# Reading a nanobody interface with RsmD, mutant by mutant

The target is the bacterial 16S rRNA (guanine(966)-N(2))-methyltransferase RsmD.

Target sequence: MRITSGIYKGINIILPKSSTIRPTSEKIRMALFNTLGDLIINTTLLDIFAGSGAIGIEALSRKASSVDFLEKDPQLCNMINNNLEKLKLQNSCKVFQGNATSILKQLNSKYDFIFADPPYEYKNKEEILSIIEKSELLNPEGMIILEHRSNENINETLLNIEKFDVRKYGDTQISFYKNIK

Starting nanobody, numbered sequentially rather than by an antibody scheme: QVQLQESGGGLVQAGGSLRLSCAASGRTSRIYIMGWFRQAPGKEREFVAAINTIFGDTKYVDSVKGRFTISRDNSKNTVYLEMNSLKPEDTAVYYCGAKSGPGQLDEFESRQDYWGQGTQVTVSS

All structures and binding outcomes here are computed predictions, not measurements.

## The CDR2 phenylalanine and the CDR3 backbone

The first mutant carries F55S in the binder's CDR2, which seems to diminish predicted affinity. F55 nestles among the target's T35, L36, L39, M143, F164, D165 and F176, a largely hydrophobic patch where helix meets sheet. Serine keeps none of these contacts, and the binder docks differently. A small polar group is probably a poor replacement for a ring that covers so much greasy surface.

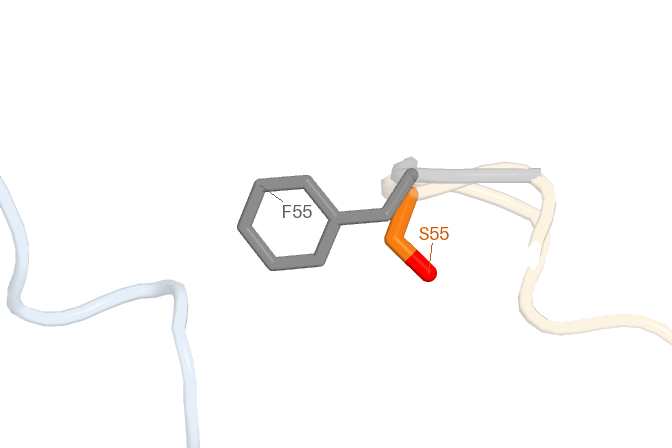
F55S, with the old binder laid onto the new pose, the old side chain gray and the new one orange; target residues, blue in these close-ups, are too distant to appear here. In every panel, a dashed line is a polar contact in that particular model; the text follows the consensus of the predictions, so the two can differ.

With E109D in CDR3, the binder is predicted to rank above the running best. Neither acid holds a lasting contact with the target. Elsewhere in the loop, however, the binder's G103 gains backbone hydrogen bonds to the backbone of target strand residues F164 and V166. The shorter side chain may act indirectly, by changing how the loop settles. E109D is carried forward.

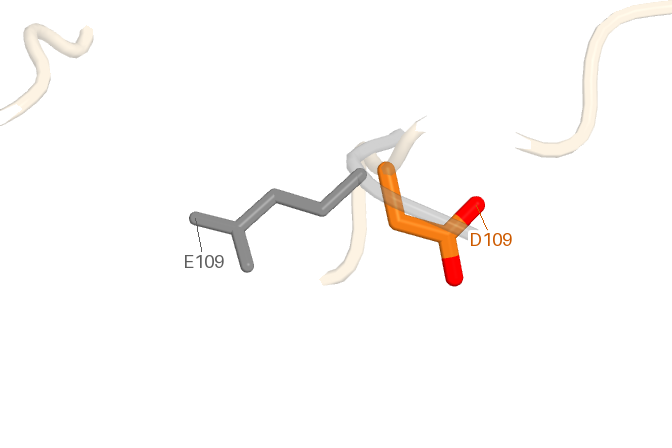
E109D, with no target residue near enough to draw.

For the G103A variant, the modelled strength of binding shrinks sharply. The backbone bonds to the target's F164 and V166 disappear, and in a changed pose alanine only grazes F164 and K178. In this version of the loop, pairing with the strand may depend on glycine's flexibility or small size.

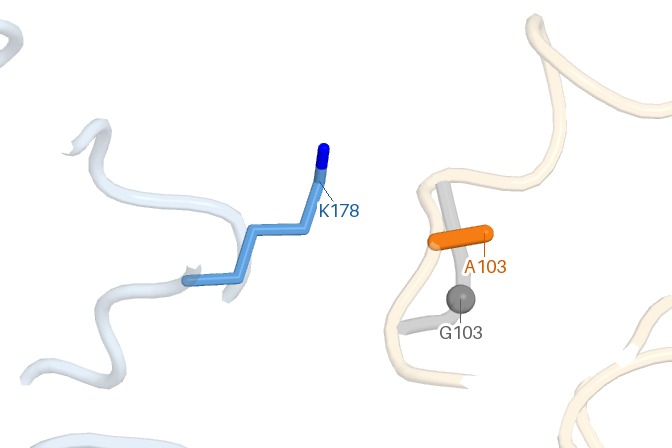
G103A and target K178, with the old binder laid onto the new pose.

## The aromatic contacts and their polar neighbours

Y32K, in CDR1, seems to diminish predicted affinity greatly. The tyrosine hydrogen-bonds to the target's E162 and rests against its F164 and K178. Lysine still touches F164 and forms a salt bridge with E162, but it also brings a positive charge close to K178. That repulsion and the loss of the ring plausibly outweigh the new bridge.

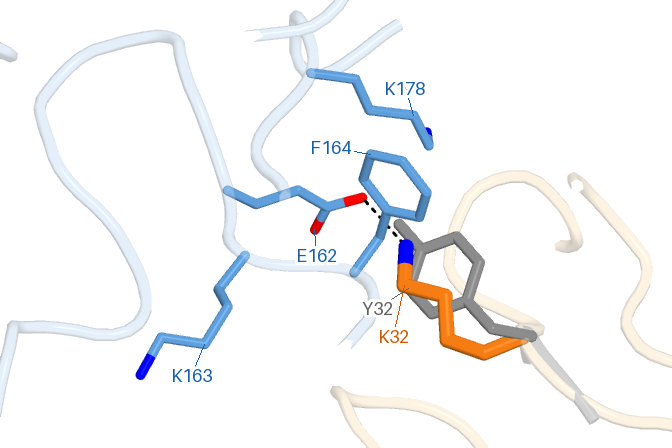
Y32K beside target E162, K163, F164 and K178.

With F55T, the binder is expected to rank far below the running best. The ring's broad contact with the hydrophobic patch gives way to a complex that cannot be placed reliably. Threonine has a methyl group that serine lacks, but it is presumably still too small and polar for this site.

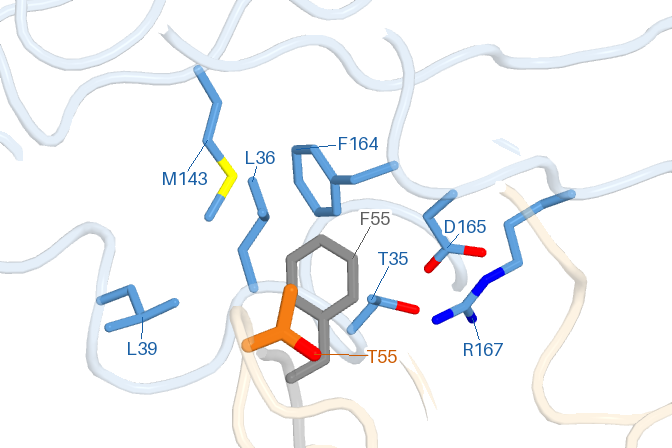
F55T with target T35, L36, L39, M143, F164, D165 and R167.

For the variant combining R30K and F55Y, computed binding strength falls steeply. In the running best, the binder's R30 forms salt bridges with the target's E156 and E162, while F55 fills the hydrophobic patch. The mutant has no dependable pose. Both substitutions look conservative, yet lysine offers fewer hydrogen-bonding options than arginine, and tyrosine brings a hydroxyl to a mostly nonpolar site. Either or both could be responsible.

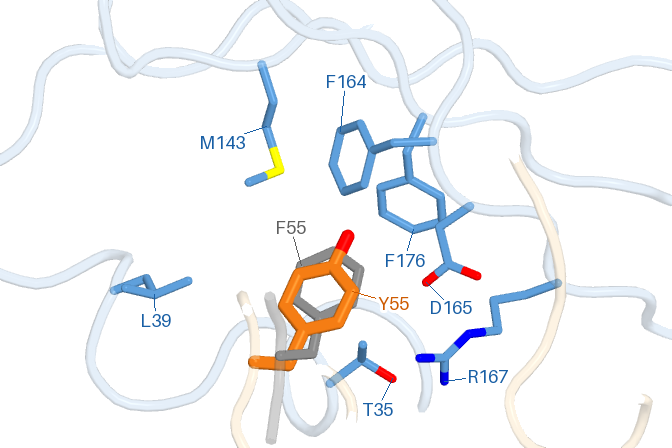
F55Y among target residues including T35, L39, M143, F164 and F176.

Together, Y32R and P102D seem to cut predicted affinity severely. Like lysine before it, the binder's R32 pairs with target E162 and touches F164 but sits near the positive K178. In CDR3, P102 lies against the target's E156, K163 and F164, whereas aspartate only brushes F164 and D165. The backbone bond from binder G103 to target V166 also goes. The cost cannot be divided between the two substitutions.

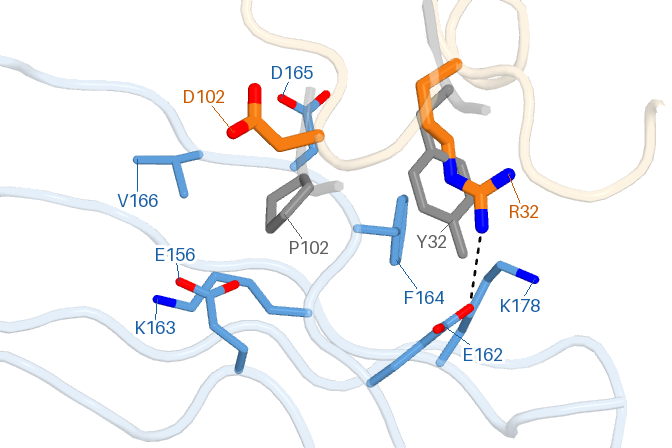
Y32R and P102D with target E156, E162 through V166, and K178.

With D57S in CDR2, the binder is predicted to fall well below the running best. D57 forms a salt bridge with the target's R167, which the neutral, shorter serine hardly reaches. The binder's I54 picks up a contact with target K178, but G103 in CDR3 loses its backbone pairing with the strand. The salt bridge may therefore help position the binder beyond CDR2 itself.

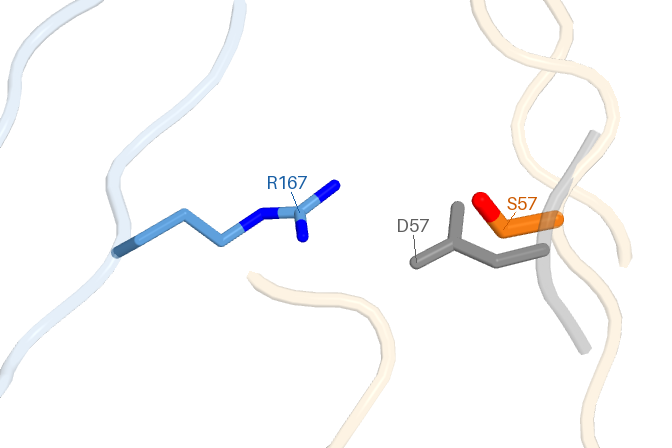
D57S beside target R167.

For the Y32H and N52R variant, modelled binding weakens greatly. The binder shifts pose, and H32 lies against the target's L39 instead of tyrosine's partners E162, F164 and K178. In CDR2, N52's hydrogen bond to target D165 becomes a salt bridge from arginine, which also bonds to the backbone of F164 but approaches the like-charged R167. Attractive new contacts apparently do not make up for the rearrangement, though neither substitution is tested alone.

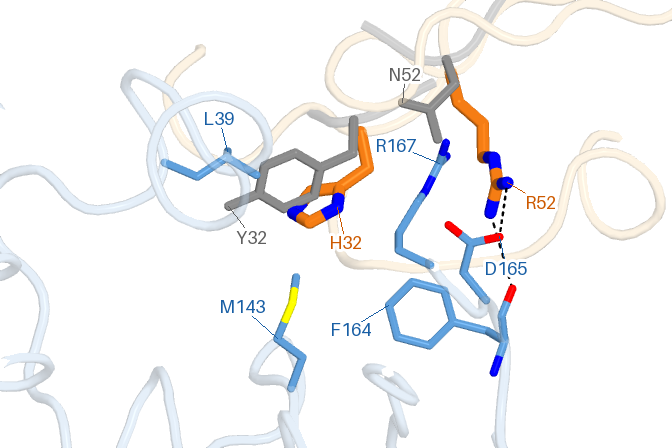
Y32H and N52R with target L39, M143, F164, D165 and R167, the old binder laid onto the new pose.

The pair R30Y and N52Q seems to diminish predicted affinity by a wide margin. Tyrosine removes the charge that pairs with the target's E156 and E162, and glutamine lengthens the amide that bonds to its D165. No trustworthy pose emerges, so the contacts cannot tell us which matters more.

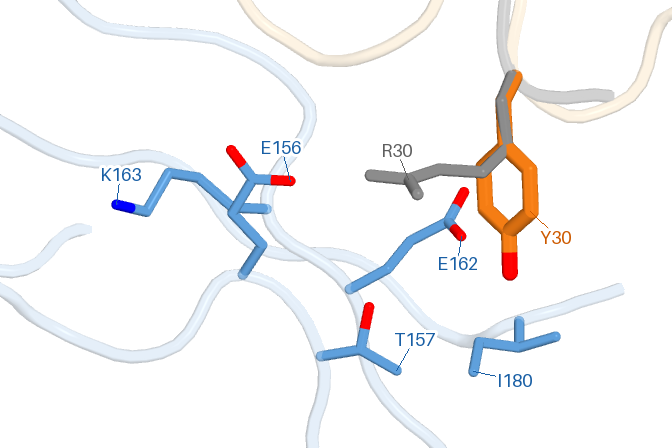
R30Y with target E156, T157, E162, K163 and I180, the variant laid onto the earlier design's pose.

With F55D, the binder's computed rank drops far below the running best, again without a reliable pose. Aspartate removes the ring and would put a negative charge among the target's L36, L39 and F176, near its acidic D165. As with serine and threonine, lost hydrophobic contact is a likely cause.

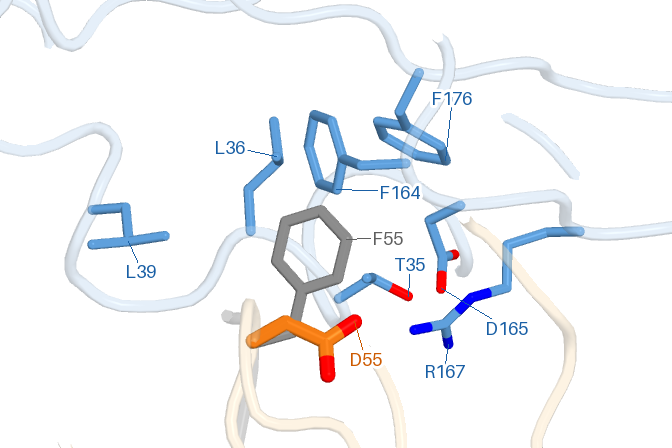
F55D with target T35, L36, L39, F164, D165, R167 and F176, the variant laid onto the earlier design's pose.

## CDR3 along the target strand

For the variant with P102R and S110T, the predicted strength of binding grows. Arginine keeps proline's contacts with the target's K163 and F164, extends along D165 and V166, and forms a salt bridge with E156, despite the nearby positive charge of K163. The binder's Y32 also settles against target E162. In exchange, binder G103 gives up its backbone bonds and binder Q104 loses contact with target V166.

Binder position 110 makes no persistent contact as serine or threonine, so R102 looks the likelier contributor, although this mutant cannot separate them. Both substitutions join E109D in the running best.

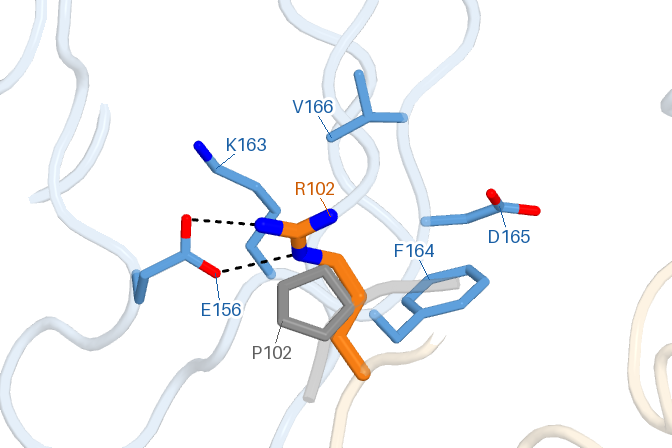
P102R with target E156, K163, F164, D165 and V166.

S100E seems to leave predicted affinity about intact. Neither serine nor glutamate engages the target from this CDR3 position, which may be why the added charge matters little. The running best keeps S100.

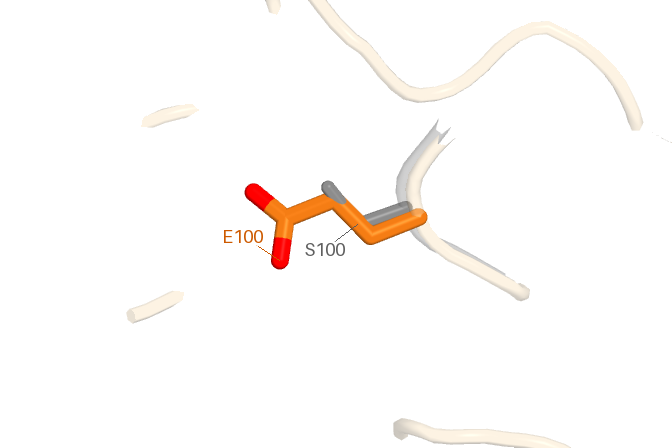
S100E, with no target residue close enough to show.

With G103V, the binder is predicted to rank above the running best. Neither glycine nor valine holds onto the target here, but the neighbouring Q104 now hydrogen-bonds to target D165 and the backbone of V166, and leans against V166 again. Branched valine may steer the loop into a shape that presents this glutamine. G103V is carried forward.

The contrast with G103A probably reflects context. Alanine replaces a glycine that is bonded to the target strand, while valine enters a loop that has already let those bonds go.

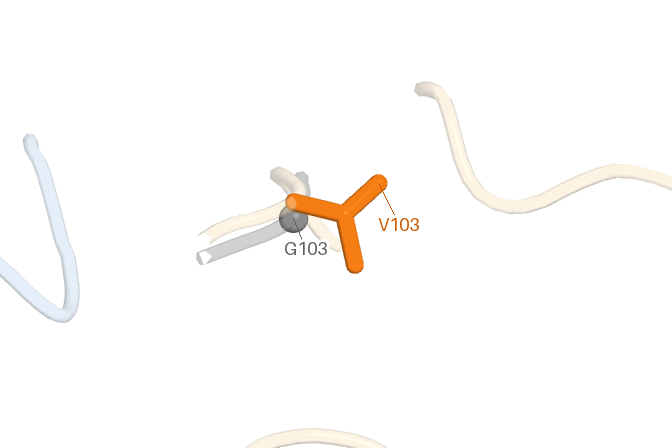
G103V, with no target residue within drawing distance.

For the R102E variant, expected binding strength shrinks markedly. Glutamate still touches the target's K163 and F164, but loses the bridge to E156 and the contacts with D165 and V166. The binder's Q104 loses its hydrogen bonds too. Relieving the repulsion with target K163 appears to be worth much less than what arginine supplies.

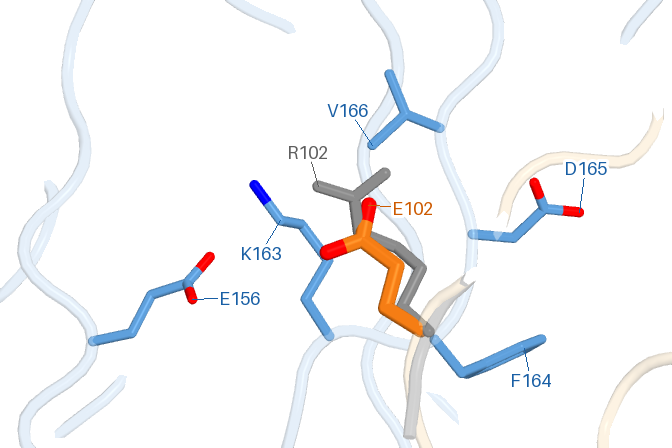
R102E with target E156 and K163 through V166.

R102K seems to diminish modelled affinity greatly. Lysine preserves the salt bridge to target E156 and the contacts with K163 and F164, yet no longer lies along D165 and V166. The bond from binder Q104 to target D165 also disappears. Charge alone is apparently insufficient, and arginine's longer reach and flat guanidinium group may be what count.

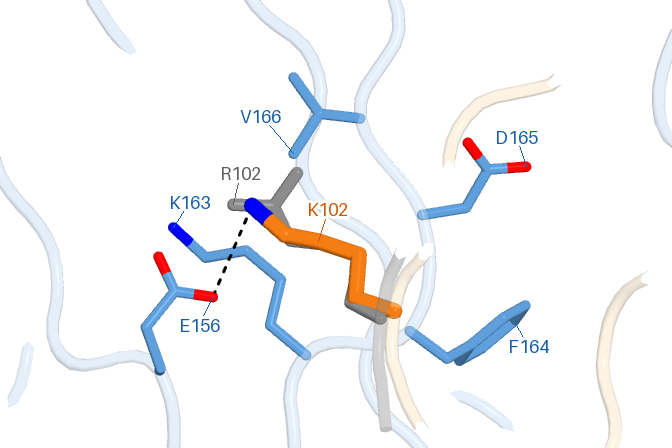
R102K alongside target E156, K163, F164, D165 and V166.

With R102P, which restores the starting residue, the binder is predicted to rank far below the running best. Proline again touches the target's E156, K163 and F164, but it makes no salt bridge and misses D165 and V166. Binder Q104 again loses its bond to target D165. Because T110 stays in the binder, this reversion isolates the value of arginine in the current loop.

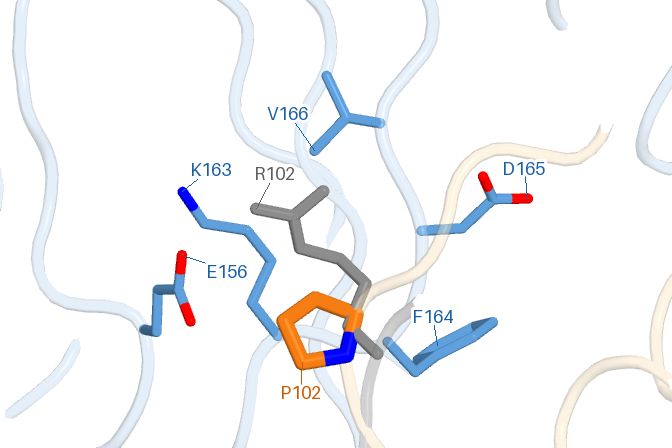
R102P beside target E156 and K163 through V166.

## The CDR1 tyrosine

For the Y32L variant, computed binding strength drops sharply. Leucine keeps contact with the target's F164 but neither touches E162 nor hydrogen-bonds to it, and binder Q104 loses its bond to target D165. Together with the other substitutions at this position, this suggests that tyrosine suits the site by combining a broad ring with an uncharged hydrogen-bond donor at its tip.

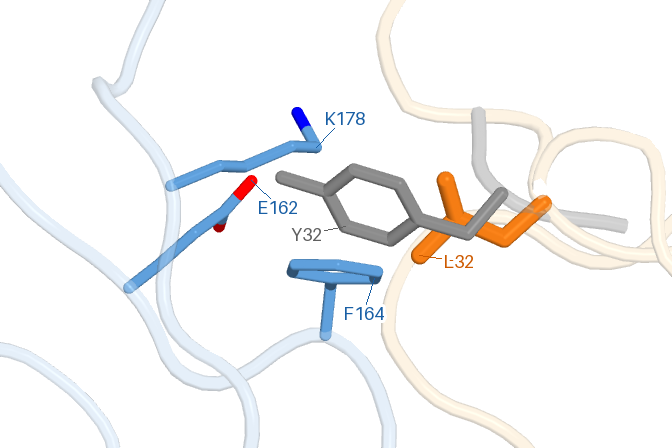
Y32L with target E162, F164 and K178.

## The whole interface

The best design overall carries E109D, P102R, S110T and G103V, all in CDR3. Its predicted binding ranks far above that of the starting nanobody, and its interface is modelled with confidence.

Final sequence: QVQLQESGGGLVQAGGSLRLSCAASGRTSRIYIMGWFRQAPGKEREFVAAINTIFGDTKYVDSVKGRFTISRDNSKNTVYLEMNSLKPEDTAVYYCGAKSGRVQLDEFDTRQDYWGQGTQVTVSS

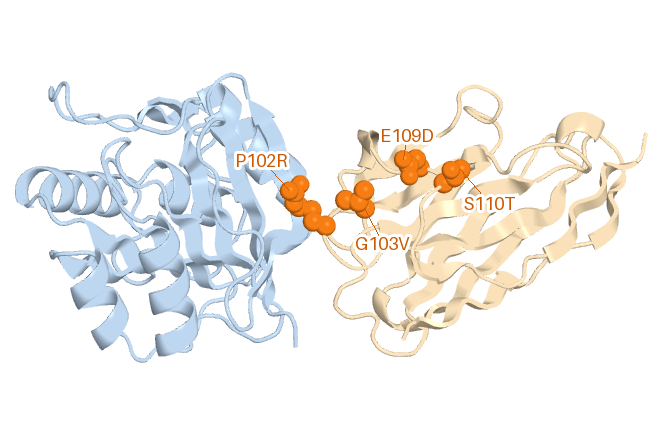
The final complex, with the target pale blue, the binder pale orange and the side chains that differ from the start as orange spheres.

The predictions favor a binder that covers RsmD's hydrophobic patch and matches the charges along its strand from E162 to R167. Phenylalanine at binder position 55 fills the patch, while I54 and Y32 rest against target F164. Around this core, the favored design pairs a positive R30 and the Y32 hydroxyl with target E162, the N52 amide with target D165, and an acidic D57 with target R167. The case for R30 and N52 is less certain, since they change only alongside other residues.

In CDR3, the predictions favor arginine at 102, to reach target E156 and lie along the strand, and valine at 103 beside it, with Q104 bonding to target D165 and V166. Positions without direct contacts, such as 103 and 109, can still matter, probably through loop shape.

They disfavor small polar or acidic residues at binder position 55, a positive charge or leucine at 32, and losing the acid at 57. Replacing G103 looks risky while its backbone pairs with the target, and in the final loop even lysine is predicted to be a poor substitute for R102.